Client: The target is a translational machinery protein from Pseudomonadota: MAHRHAVVWVDHAQARVLFIDPADIEKSIIMPKEHPHLHVMSGTIGSGKAPEDQHFYHKVAQALVGVPEVLITGPGQAKLALFKHLQQHDPAVAEHVLGLESADHPTDAQLVAHARHYFKAKDQMLGI

The starting design is a 93-residue minibinder: SNHVEVHDEDVEEVLVSMLILAEKYRKKAKRRAKAGNPIPEERIRKVLGEQQKEFEERLLKAVKEKGLMGKFEKYRSFIRGNLKSLLEELLAL

Here is the predicted structure of the unmutated complex.
Amino acid sequence: MAHRHAVVWVDHAQARVLFIDPADIEKSIIMPKEHPHLHVMSGTIGSGKAPEDQHFYHKVAQALVGVPEVLITGPGQAKLALFKHLQQHDPAVAEHVLGLESADHPTDAQLVAHARHYFKAKDQMLGI
Amino acid sequence: SNHVEVHDEDVEEVLVSMLILAEKYRKKAKRRAKAGNPIPEERIRKVLGEQQKEFEERLLKAVKEKGLMGKFEKYRSFIRGNLKSLLEELLAL
Repeated sequence: MAHRHAVVWVDHAQARVLFIDPADIEKSIIMPKEHPHLHVMSGTIGSGKAPEDQHFYHKVAQALVGVPEVLITGPGQAKLALFKHLQQHDPAVAEHVLGLESADHPTDAQLVAHARHYFKAKDQMLGI
Repeated sequence: SNHVEVHDEDVEEVLVSMLILAEKYRKKAKRRAKAGNPIPEERIRKVLGEQQKEFEERLLKAVKEKGLMGKFEKYRSFIRGNLKSLLEELLAL
């Protein structure tokens, strides 16, 4: 069964994707594949982060395909970076984002409780 | 008045979130009007008023935490201007 709601908590190390319906929660954790194993030599620095950031954000986008309402949260700049990536590269997913909110390392339970309240309010606003 | 320079990511987050929600409500209202079932004026006014209050509260918190109170009125005017313009657009449908 397809979920109508997902909340993402994202920072520089991972994205926690929680799929919410009235009776159940599904969780996915998405991480950048590459650890900082840059082969650092004096005078040479590997620059593989930009393509891997796009890969990380793309994996988050793929997890959100088909979800009609998405909330993006996080403690820092990653939530804006993710949203800008979605607008540029995954516009069908970006179209379903309802907002961005700051969240300083919530537990899954705190994130779920907030997201349920958030989506209830937005569903009433949008007439769903 | 519809242009604002933003150099702080917490302020940008609030303003982007406001623009996202405004665009979704615009599309919903236009679809309803095109289908011959427009959103009642009183509901449009209530929804946009509540959203304006919510976003202004988020803005105030962000500017206080970032020491940007000197720019608060400019950012607040951006929110108010966008939501007022949206209200006028939707009441004309």

How does it sit?

Consultant: Every structure and binding outcome here is computed, with nothing measured. Binder helix 1 lays V16, I20 and L21 across target L80, F83, V97, L98 and M125, while binder S17 hydrogen-bonds to the backbone of target L100. Binder E12 and E13 pair with target K84 and K79. Helix 2 covers target K122 and M125. The best design so far is our reference.

Client: What does S17→W do?

Consultant: Predicted binding is far weaker. The serine's bond to target L100 gives way to a complex with no reliable placement. Tryptophan is probably too large to sit so near the target backbone.

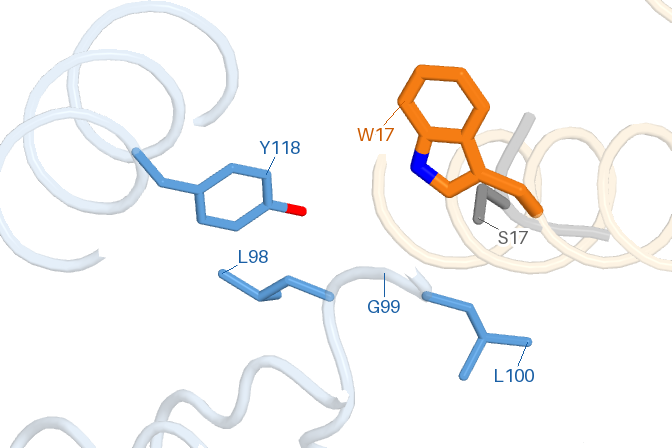
S17→W by target L98, G99, L100 and Y118, with the old side chain gray, the new orange and the target blue. Throughout, dashed lines are the polar contacts of just the one model drawn; the text counts only contacts that most of the models share.

Client: And E9→P, early in helix 1?

Consultant: It is predicted to improve binding and becomes the reference. Proline loses the hydrogen bond to target Q77 but still rests against it, and binder Y25 gains target L126. Its rigid ring may suit the start of the helix.

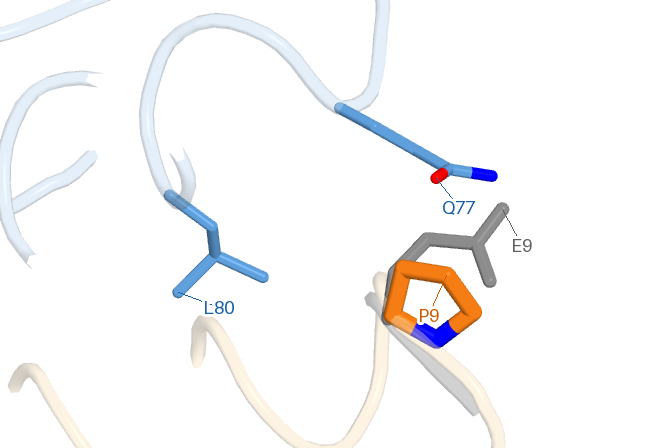
E9→P beside target Q77 and L80.

Client: What about L21→R?

Consultant: This variant is far less likely to bind, by the model. Leucine lies against target K122 and M125, whereas arginine leaves the binder's position uncertain. A positive charge beside that lysine is a plausible cause.

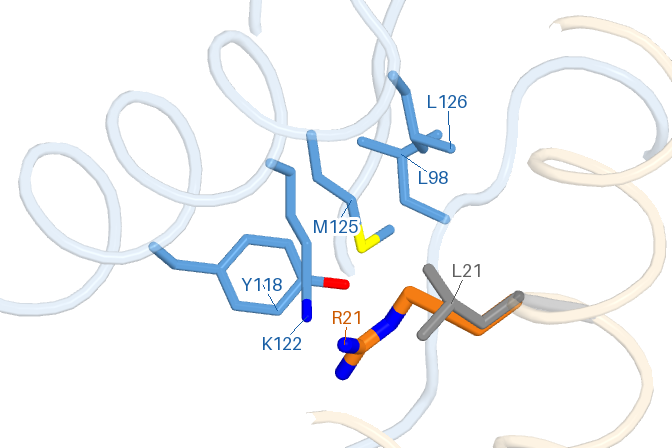
L21→R, laid onto the reference pose, near target K122 and M125.

Client: And L21→E with R43→H, in helix 2?

Consultant: The pair comes out far behind in the prediction. E21 forms a salt bridge with target K122 but leaves M125, and H43 loses arginine's bond to the target Q124 backbone. Binder Q51 also loses its bond to K122. Either edit could be responsible.

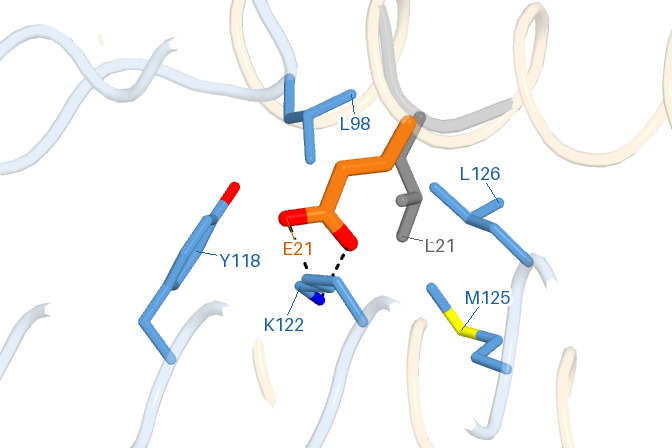
L21→E near target K122 and M125.

Client: How does Q51→M fare, in helix 2?

Consultant: Predicted binding is stronger, and the edit is carried forward. Methionine gives up the hydrogen bond to target K122 and only grazes M125, while binder R43 gains a bond to the M125 backbone. Helix 2 may settle better, though the methionine's own contacts don't explain the gain.

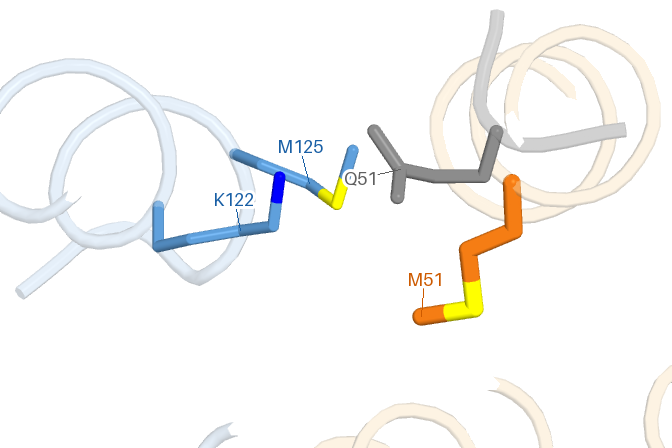
Q51→M beside target K122 and M125.

Client: What of E13→V with K30→Y, both in helix 1?

Consultant: Together they come out ahead in the prediction, making a new reference. Valine stays against target K79 and L100 but drops glutamate's polar bonds to K79 and S102, and binder D10 takes up bonds to both. Position 30 has no lasting target contact before or after. That hints at position 13, but neither edit is isolated.

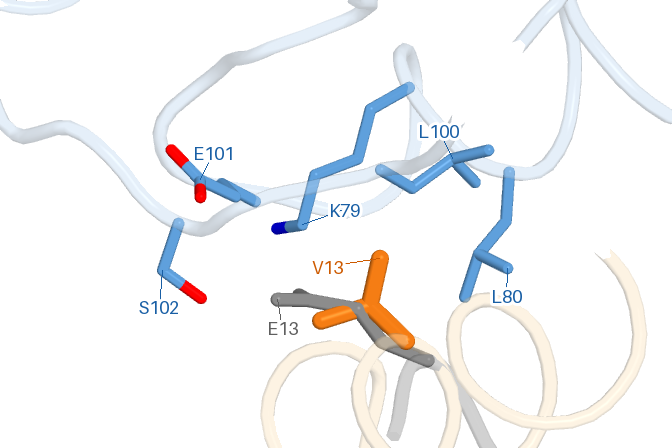
E13→V among target K79, L100 and S102.

Client: And L21→M?

Consultant: Predicted binding is about unchanged, so leucine stays. Methionine keeps target K122 and L126 and trades M125 for L98, apparently an even exchange of hydrophobic contacts.

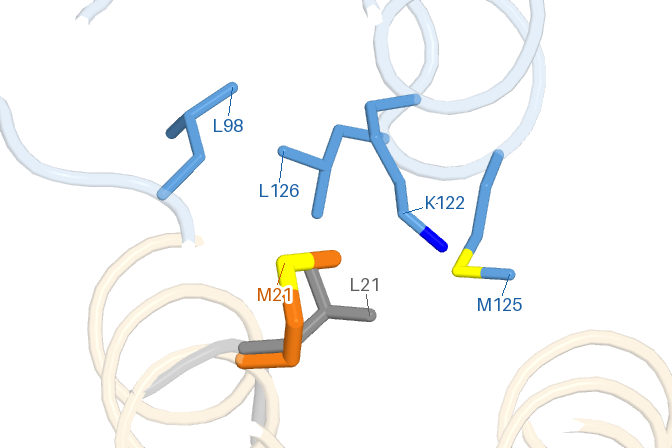
L21→M among target L98, K122, M125 and L126.

Client: What does E54→V do in helix 2?

Consultant: It comes out level in the prediction and is not kept. The salt bridge to target K122 is replaced by a faint touch on M125, suggesting that this charge pair is dispensable.

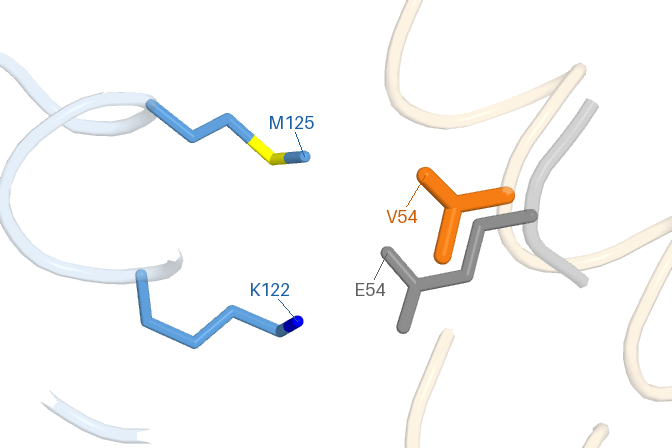
E54→V near target K122 and M125.

Client: How about S17→D?

Consultant: The variant is about as likely to bind, by the model, so serine remains. Aspartate preserves the bond to the target L100 backbone and adds contact with G99. Its charge lies near target E101, which may offset any gain.

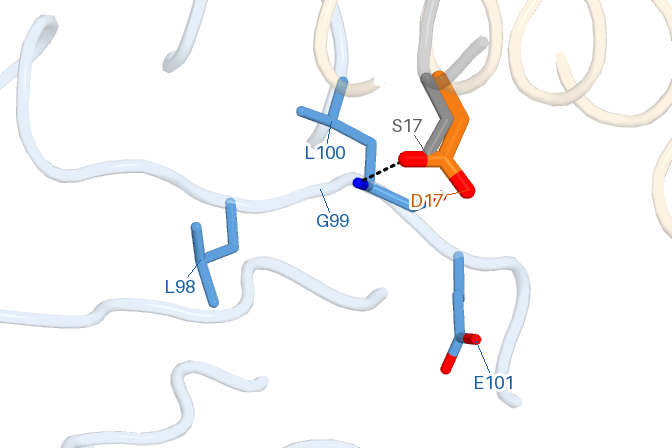
S17→D beside target G99, L100 and E101.

Client: And V13→D?

Consultant: Predicted binding holds steady, and the reference stands. Aspartate keeps valine's contacts, adding a salt bridge to target K79 and hydrogen bonds to S102. The cost of stripping water from the charge may cancel their benefit.

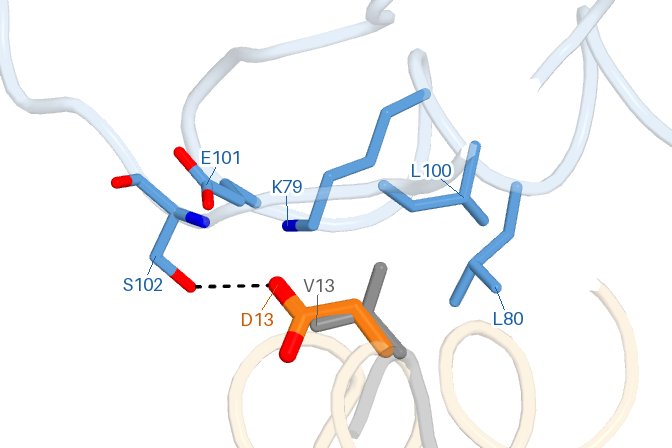
V13→D among target K79, L100 and S102.

Client: What about V13→N?

Consultant: Predicted binding is greatly reduced. Asparagine touches target K79 and L100 as valine does, while binder P9 loses target G76. A partly buried amide without hydrogen-bond partners could be costly, but the contacts don't explain so large a drop.

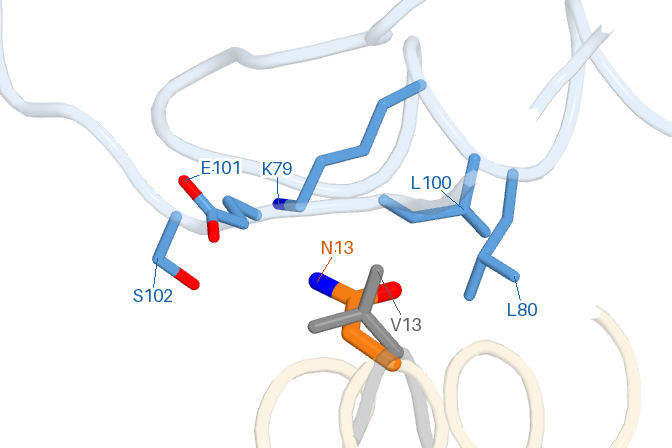
V13→N near target K79, L100 and S102.

Client: And V13→A?

Consultant: It ties with the reference in the prediction, so valine stays. Alanine still reaches target K79 and L100, so little bulk seems necessary here.

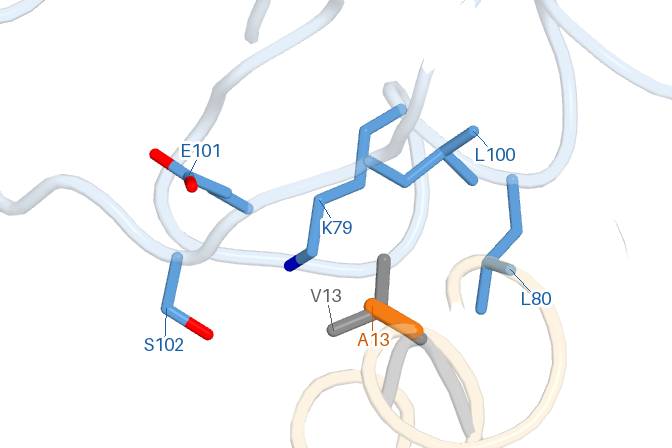
V13→A beside target K79 and L100.

Client: How does L21→I compare?

Consultant: Predicted binding is much the same, and the edit is left out. Isoleucine holds target K122 and gains L98 while losing M125 and L126. This patch seems to accept different hydrophobic shapes.

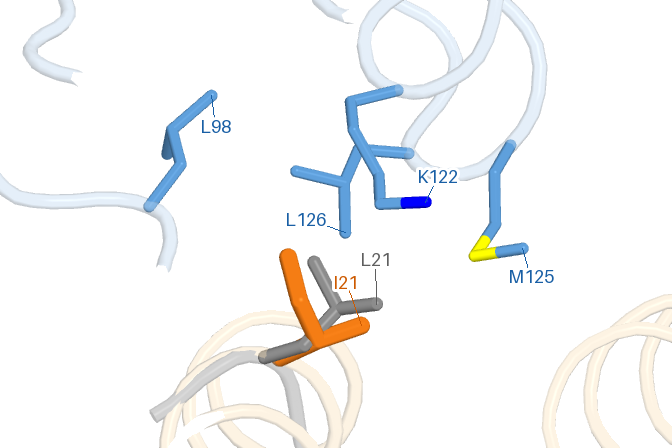
L21→I among target L98, K122, M125 and L126.

Client: What happens with V13→Y?

Consultant: The prediction puts it level with the reference, which stands. Tyrosine extends beyond target K79 and L100 to E101 and S102, but binder D10 loses its bonds to K79 and S102. The gains and losses may balance.

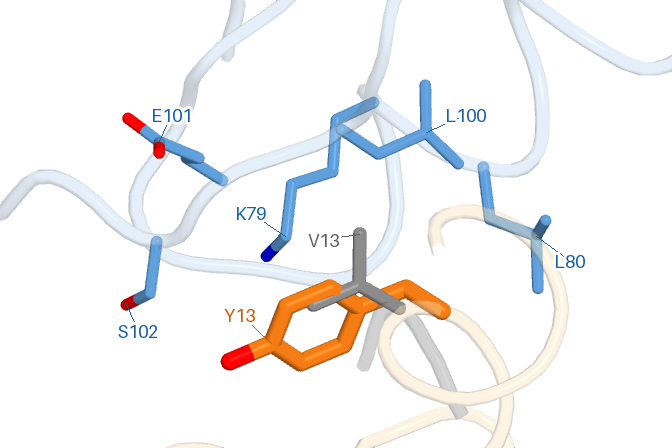
V13→Y among target K79, L100, E101 and S102.

Client: And I20→V, in the middle of helix 1?

Consultant: Predicted binding is essentially unchanged, so isoleucine remains. Valine is one carbon smaller but meets the same target residues, F83, V97 and L98, which probably keeps that hydrophobic patch covered.

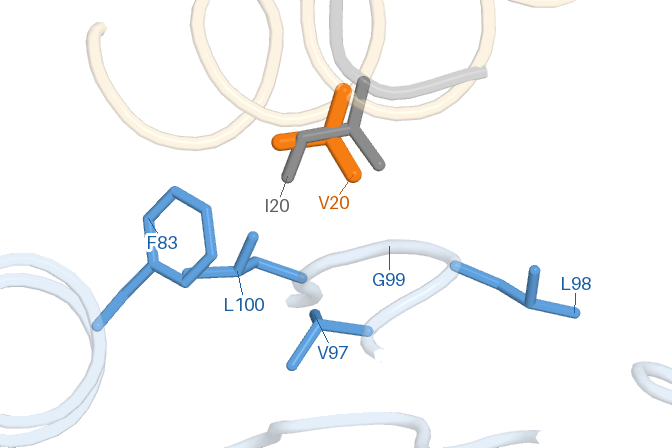
I20→V against target F83, V97 and L98.

Client: What about P9→V with Y30→K?

Consultant: The pair is predicted neither to improve nor to impair binding, and is not adopted. Valine keeps target Q77 but loses G76, and binder D10 loses its salt bridge. Position 30 again has no lasting contact. Neither proline nor tyrosine looks essential, though opposing effects could be hidden.

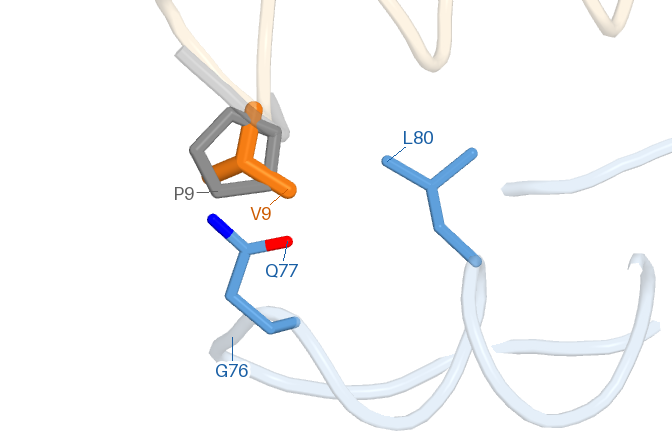
P9→V near target G76, Q77 and L80.

Client: And S17→D with L21→F?

Consultant: This variant comes out even in the prediction, leaving the reference in place. D17 keeps the backbone bond to target L100. F21 retains only target L126 of leucine's three partners, while binder K28 and R43 each lose a bond to the target backbone. An aromatic ring seems tolerated, at least alongside D17.

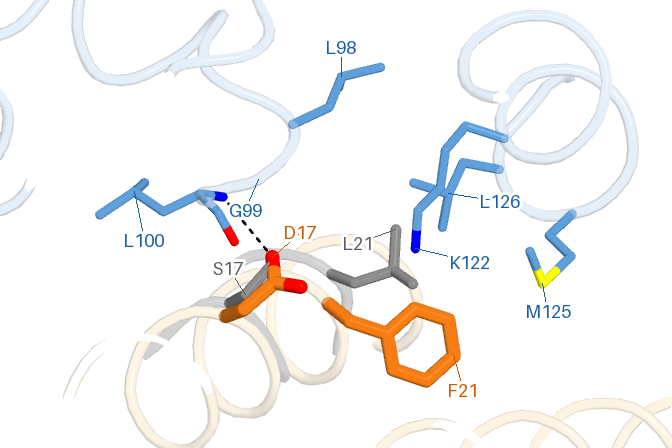
S17→D and L21→F near target G99, L100, K122 and L126.

Client: What does S17→A do?

Consultant: Predicted binding is similar, and serine stays. Alanine replaces the hydrogen bond with simple contact against target L100, which binder V16 and I20 now also touch. Fit probably matters more here than the bond.

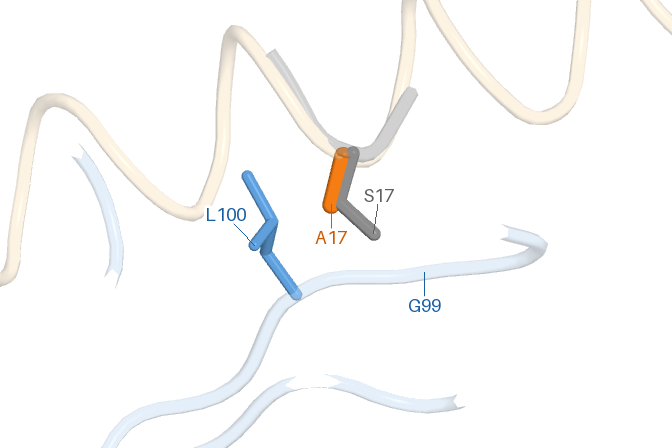
S17→A beside target G99 and L100.

Client: Which design ranks best overall?

Consultant: The one carrying E9→P, E13→V, K30→Y and Q51→M. Its predicted binding is far stronger than the starting design's, and its interface is confidently modelled. Its sequence is: SNHVEVHDPDVEVVLVSMLILAEKYRKKAYRRAKAGNPIPEERIRKVLGEMQKEFEERLLKAVKEKGLMGKFEKYRSFIRGNLKSLLEELLAL

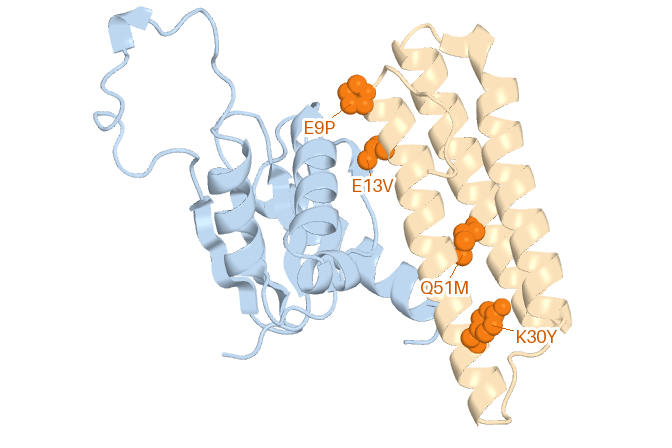
The final complex, with the target pale blue, the binder pale orange and side chains that differ from the start as orange spheres.

Client: What does this target want from a binder?

Consultant: The predictions favor a helix with hydrophobic side chains at binder positions 16, 20 and 21, covering the target from F83, V97 and L98 across to M125 and L126. Isoleucine or valine serves at 20. Leucine, methionine or isoleucine serves at 21, where charge is best avoided: arginine fares badly, as does glutamate when paired with R43→H.

At binder position 17, against the target L100 backbone, they favor a small residue such as serine, alanine or aspartate over bulky tryptophan. Position 13, by target K79 and L100, accepts valine, alanine, tyrosine or a salt-bridging aspartate, but not asparagine.

Around that core, the predictions prefer proline to glutamate at binder position 9 and methionine to glutamine at 51. The best design also pairs binder D10 and E12 with target K79 and K84, and bonds binder K24, K28, R43 and R58 to the target backbone, though none of these is varied alone. An extra salt bridge or hydrogen bond is no guarantee of stronger predicted binding.